The starting design is a nanobody directed at a MerR family transcriptional regulator from Alphaproteobacteria.

Target sequence: MRIGELARETGISISRIRFYEARELLPQAPRTANGYRSYGAEAANALRFVDRAQRLGFSLAEIKGAIPAPNGSTPSLSAIVAALRQKDEEIDRLIQDATAKKQAIAALLEELRCAT

Starting design: QVQLVESGGGPVEAGGSLRLSCAASGRTSSIFAMAWFRQAPGKEREFLSVLLNNPWWQSIADSVKGRFTMSRDPAKITVYLQMNGLKPEDTAVYYCAAARKYDGSDLVEPSDYDDWGQGTQVTVSS

Predicted structure:
Amino acid sequence: MRIGELARETGISISRIRFYEARELLPQAPRTANGYRSYGAEAANALRFVDRAQRLGFSLAEIKGAIPAPNGSTPSLSAIVAALRQKDEEIDRLIQDATAKKQAIAALLEELRCAT
Amino acid sequence: QVQLVESGGGPVEAGGSLRLSCAASGRTSSIFAMAWFRQAPGKEREFLSVLLNNPWWQSIADSVKGRFTMSRDPAKITVYLQMNGLKPEDTAVYYCAAARKYDGSDLVEPSDYDDWGQGTQVTVSS
């Protein structure tokens, strides 16, 4: 399929698809005799995986380490679930830190109010 | 209740290709994952490929990687198994299976699946 059809099928913009290609996060897409890149089902599946992981806050390095080499296997579902749980814990810590900062700011604003 | 119906099996010459289909009906909105298995005579069911209903993750068995590709209709009630470069050792009954919930498994064992099709015979002649 062409890049426009891949974008329609996955719901991922052409510019994002090209961004992931430039970073070697997708399987190689061979060119046809007419010069178009031909994407297969593996490209669509890899694209969905990469885009989902990036939107959840995984770094490109983390995602690149999870993409199978041409002769490698896909990470197990349990390994992916473990990585998601670890990311969830990281987000919990970020929420706690942000809450603490909001409380510290509120306390300083109250000190300024009372100093009047 | 999910009903699964495989089709597209039959005889094929070695080196040939087949595309299997599995149509799901019933409570298809409850499907978490769909998979292909095969069973050769006298053997246990062998995992081939799995796709989540939201297809952000897929796995395929090493024994068929590069030859077999699992895909799905965007309408989400039909999955396909494209089989290329078929060999006599691929002769088996091919089964479609569905899991209705994630239970912590890797979805590679027959016991991970709740609903099964009747199977479609693939026979590869030399």

All structures and binding effects described here are computed predictions, not experimental findings. Numbering is sequential along each chain rather than by antibody convention, and residues belong to the binder unless marked as the target's.

In CDR2, W56 rests against target R52 and I80, and Q58 hydrogen bonds to target N45. W57 lies on target L77 and I80 and hydrogen bonds to the backbone of target P75. In CDR3, Y102 covers target L77 and V81, L107 also meets target L77, and D106 hydrogen bonds to the backbone and side chain of target S78. Framework K65 adds a hydrogen bond to the backbone of target G72. This design is the first lead.

## Trial 1: positions 102 and 106

Y102→Q/D106→F is likely a large setback for predicted binding. Glutamine puts a polar amide where the ring covered target L77 and V81, and phenylalanine cannot reproduce the hydrogen bonds to target S78. Either loss could explain why the variant has no reliable pose.

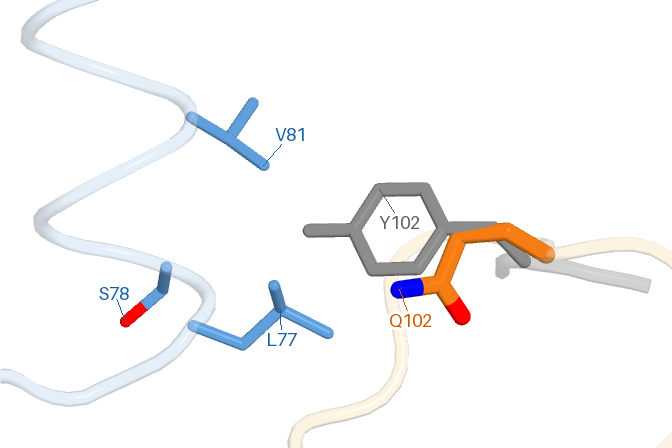
Y102→Q, overlaid on the earlier pose beside target L77, S78 and V81, with the old side chain gray, the new one orange and target residues blue. These views use one predicted model apiece and draw its polar contacts as dashes; the text counts only contacts that most of the models share.

## Trial 2: positions 106 and 107

Introducing D106→N/L107→P is predicted to lower binding sharply. Asparagine keeps the shape of aspartate but not its charge, which may weaken the bonds to target S78. Proline constrains the backbone and removes the leucine that meets target L77. The new contacts remain uncertain.

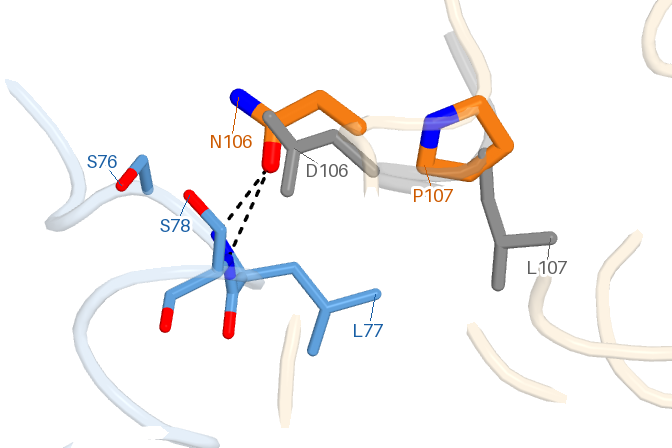
D106→N/L107→P beside target S76, L77 and S78.

## Trial 3: positions 55 and 102

With P55→G/Y102→I, the modelled binder underperforms the current lead. P55 only grazes target R48, so glycine may matter chiefly by loosening CDR2. Isoleucine remains hydrophobic but may fit target L77 and V81 less well than the ring. No dependable pose is available to test either idea.

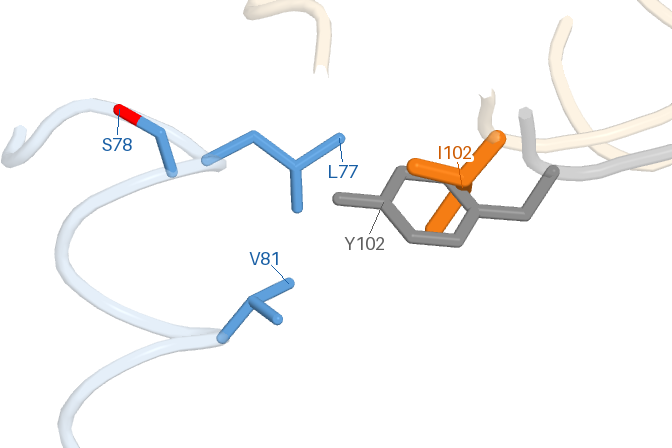
Y102→I beside target L77, S78 and V81.

## Trial 4: positions 106 and 107

D106→T/L107→A is expected to render the binder far less potent at binding. Uncharged threonine may be a poorer partner for target S78, while alanine offers little surface to target L77. The model cannot place the variant with confidence.

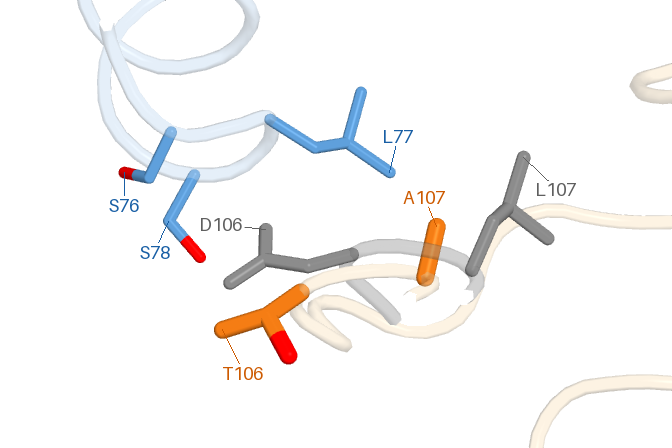
D106→T/L107→A beside target S76, L77 and S78.

## Trial 5: positions 56 and 106

W56→M/D106→L is predicted to be highly detrimental to binding. A flexible chain replaces the broad ring against target R52 and I80, and the leucine side chain cannot hydrogen bond to target S78. No convincing complex emerges, and the starting design remains the current lead.

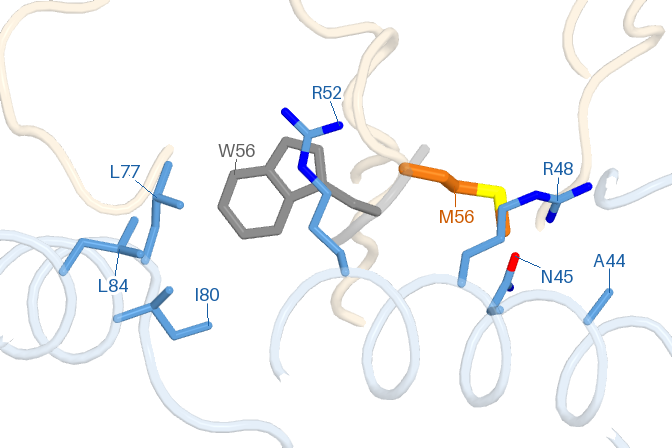
W56→M, overlaid on the earlier pose, with target residues including R48, R52 and I80.

## Trial 6: positions 55 and 58

P55→F/Q58→Y is likely a large improvement in predicted binding. Whereas proline only brushed target R48, F55 reaches the hydrophobic target residues I80 and L84. Y58 gives up the hydrogen bond to target N45 but still lies against it and extends to target P68.

The neighbors adjust: W56 leaves target I80 and gains target R48, while W57 adds target F49 and S76. Greater burial of nonpolar surface plausibly explains the gain, although neither substitution is tested alone. Both are carried forward.

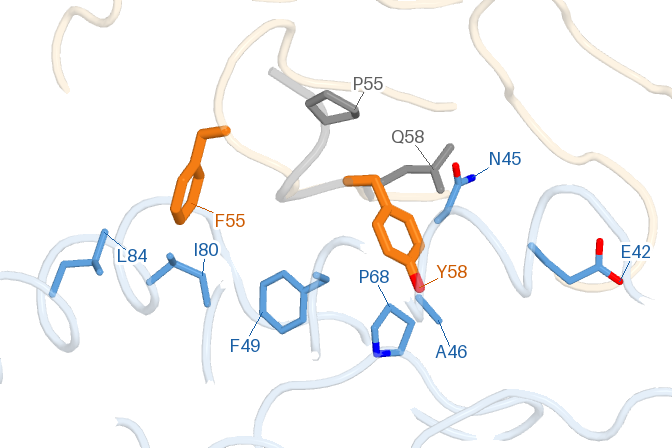
P55→F/Q58→Y, with the old binder overlaid on the new pose, near target N45, P68, I80 and L84.

## Trial 7: positions 56 and 102

Introducing W56→Y/Y102→L is predicted to raise binding. Y56 keeps the tryptophan's contacts with target R48 and F49 and adds target N45 and R52, a partly polar patch that may suit a ring bearing a hydroxyl. L102 covers target L77 and V81 as tyrosine did.

Elsewhere, framework R19 gains a salt bridge to target E42, and F55 leaves target I80 and now lies against target L56. The substitutions' effects cannot be separated, and both enter the current lead.

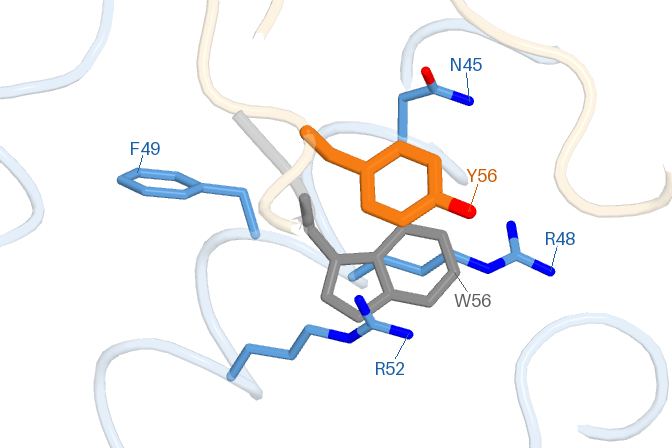
W56→Y among target N45, R48, F49 and R52.

## Trial 8: positions 55 and 56

With F55→W/Y56→E, the modelled binder falls far short of the current lead. Tryptophan may be too bulky for the site by target L56. Glutamate could in principle pair with target R48 or R52, but it sacrifices the ring against them and target F49. The variant's placement is unresolved.

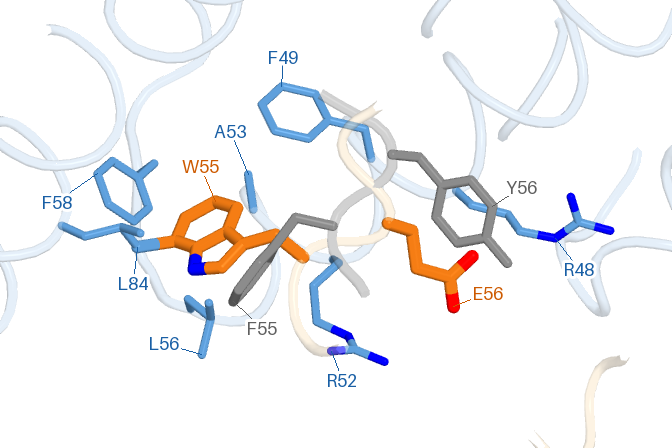
F55→W/Y56→E near target R48, F49, R52 and L56.

## Trial 9: positions 55 and 58

F55→E/Y58→A is expected to make the nanobody a far weaker binder. Glutamate brings a charge to the hydrophobic contact with target L56, and alanine removes the ring on target P68. Lost nonpolar packing is a plausible cause, though there is no trustworthy pose to inspect.

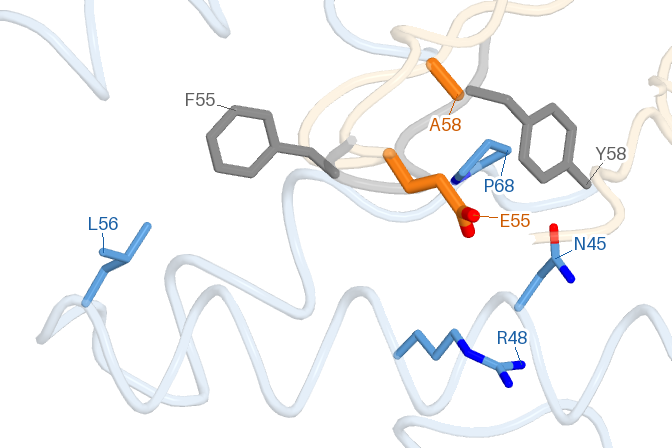
F55→E/Y58→A, overlaid on the earlier pose, near target N45, R48, L56 and P68.

## Trial 10: positions 56 and 59

Y56→E/S59→R is predicted to be strongly detrimental to binding. The ring spanning target N45, R48, F49 and R52 is again removed, and a long, charged arginine replaces a serine that only skims target P68, T74 and P75. Lost packing or crowding could account for the lack of a settled pose.

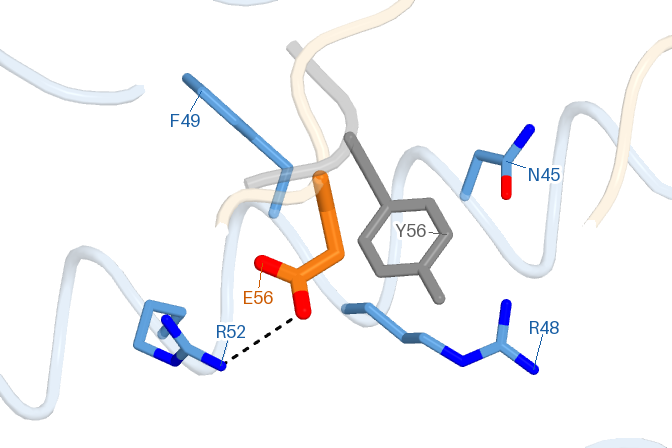
Y56→E among target N45, R48, F49 and R52.

## Trial 11: positions 59 and 106

S59→H/D106→V is likely a major setback for predicted binding. Histidine stays peripheral, as serine was, just reaching target T74. Valine loses the hydrogen bonds to target S78 and makes only glancing contact with target L77.

The disturbance appears to spread: Y56 loses target N45, Y58 loses target P68 and the R19 salt bridge breaks. A new backbone hydrogen bond from M70 to target N45 does not seem to compensate.

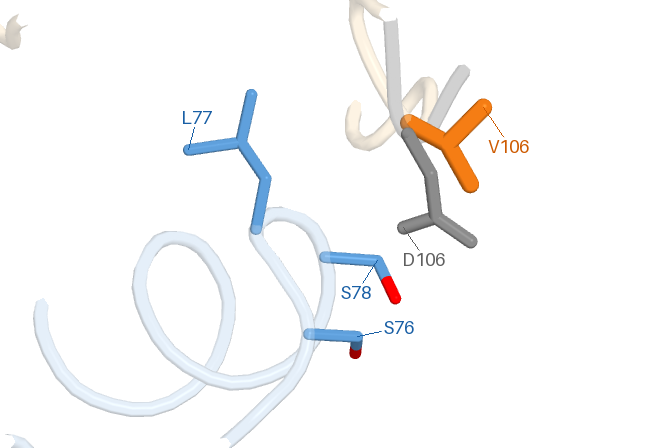
D106→V beside target S76, L77 and S78.

## Trial 12: positions 56 and 58

Introducing Y56→L/Y58→E is predicted to lower binding greatly. Leucine lacks the flat face and hydroxyl that tyrosine presents to target N45, R48, F49 and R52, and glutamate is probably a poor partner for nonpolar target P68. The model finds no clear binding mode.

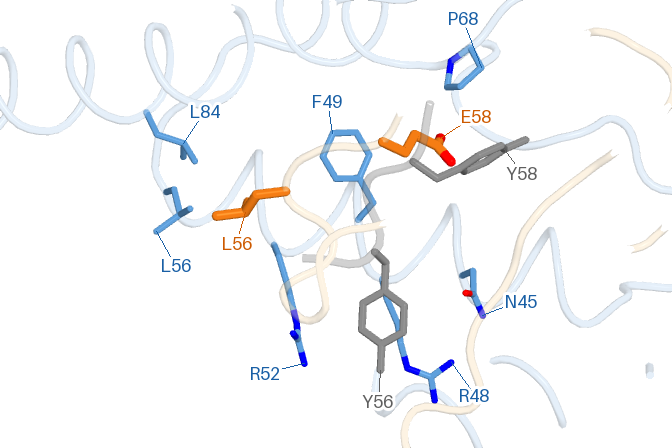
Y56→L/Y58→E, overlaid on the earlier pose, near target N45, R48, F49, R52 and P68.

## Trial 13: positions 55 and 56

With F55→Y/Y56→F, the modelled binder underperforms the current lead by a wide margin. Moving a hydroxyl between adjacent rings rearranges both. Y55 leaves target L56 for target R48, while F56 keeps target R52 but trades target N45, R48 and F49 for target A53, L56, I80 and L84. This suggests that the hydrophobic patch prefers the ring without a hydroxyl.

W57 and Y58 gain contacts, but W57 loses target F49, L52 loses target L77 and the R19 salt bridge disappears.

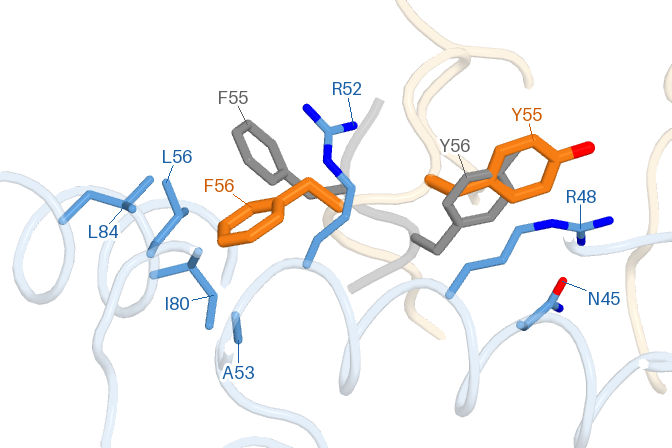
F55→Y/Y56→F near target R48, R52, A53, L56, I80 and L84.

## Trial 14: positions 52 and 58

L52→I/Y58→N is expected to leave the binder about as potent as the current lead. Isoleucine preserves the contact with target L77, while asparagine gives up target P68 and only grazes target N45. The R19 salt bridge is lost, but V50 meets target L77, F55 regains target I80 and Y56 forms a backbone hydrogen bond to target N45. These changes may offset one another, and neither substitution is retained.

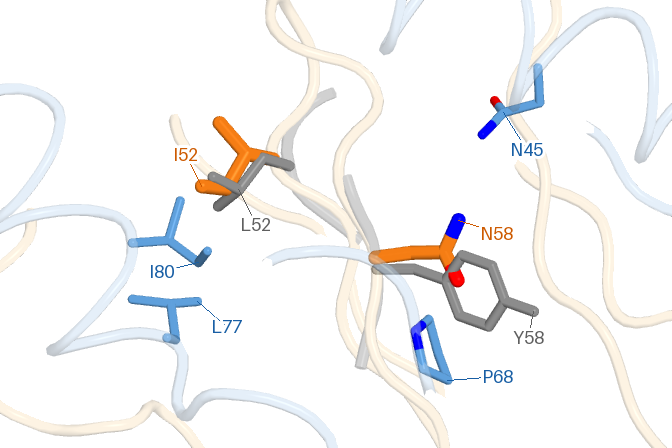
L52→I/Y58→N near target N45, P68, L77 and I80.

## Trial 15: positions 53 and 102

N53→L/L102→Y is predicted to be beneficial for binding. Neither residue at position 53 makes a persistent target contact, and the restored Y102 covers target L77 and V81 just as leucine did. These contacts do not explain the gain.

An indirect effect is possible, since framework S71 now meets target N45 and F55 sits among target F49, R52, A53, L56 and L84. Both substitutions are carried forward.

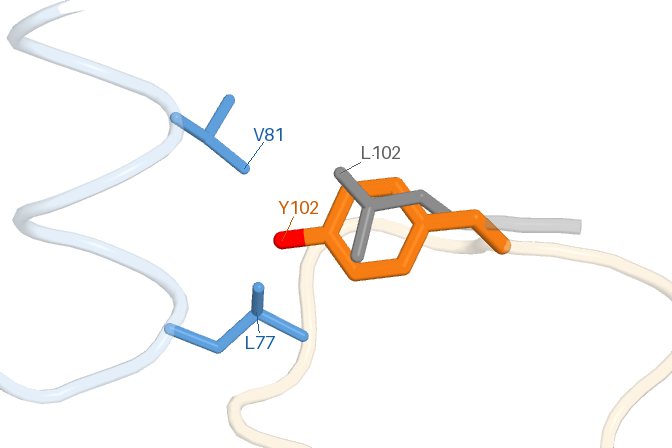
L102→Y beside target L77 and V81.

## Trial 16: positions 55 and 106

F55→E/D106→H is likely a severe setback for predicted binding. Glutamate would place a charge in the largely hydrophobic site around target F49, L56 and L84, and histidine may not reproduce the hydrogen bonds to target S78. The variant has no reliable pose and is dropped.

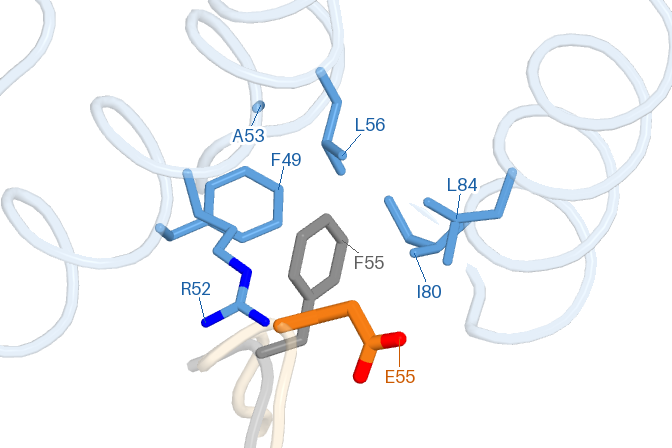
F55→E among target F49, R52, A53, L56, I80 and L84.

## Final design and target preferences

The best design comes from trial 15 and is predicted to bind far better than the start. It carries N53→L/P55→F/W56→Y/Q58→Y, and its interface is modelled with confidence.

Final sequence: QVQLVESGGGPVEAGGSLRLSCAASGRTSSIFAMAWFRQAPGKEREFLSVLLLNFYWYSIADSVKGRFTMSRDPAKITVYLQMNGLKPEDTAVYYCAAARKYDGSDLVEPSDYDDWGQGTQVTVSS

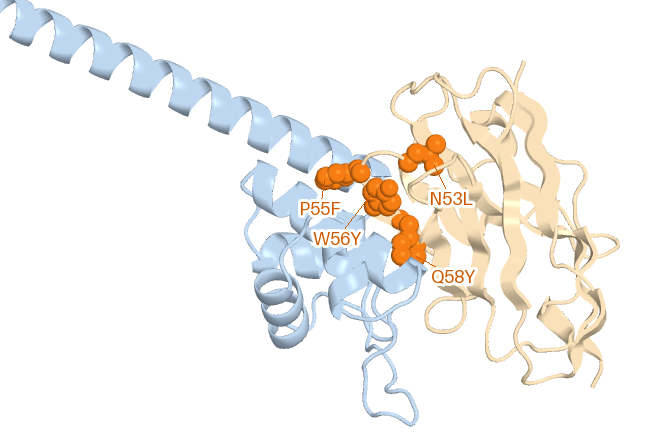
The whole final complex, with the target pale blue, the binder pale orange and side chains that differ from the start as orange spheres.

The predictions favor an aromatic CDR2, although paired substitutions make each positional preference an inference. Phenylalanine suits position 55, against target F49, A53, L56 and L84, and tyrosine suits position 56, along the more polar target N45, R48 and R52. W57, never varied, spans target F49, A66, S76, L77 and I80. Y58 covers target P68, though asparagine is tolerated there alongside L52→I.

In CDR3, the predictions favor tyrosine or leucine at position 102 over target L77 and V81, leucine at 107 against target L77, and aspartate at 106 to hydrogen bond with target S78. Framework contacts, including the salt bridge from R19 to target E42, extend the interface. The predictions argue against acidic residues at positions 55, 56 and 58, nonaromatic residues at 56, swapping the rings at 55 and 56, and replacing D106, whose loss accompanies a large setback every time it is tried.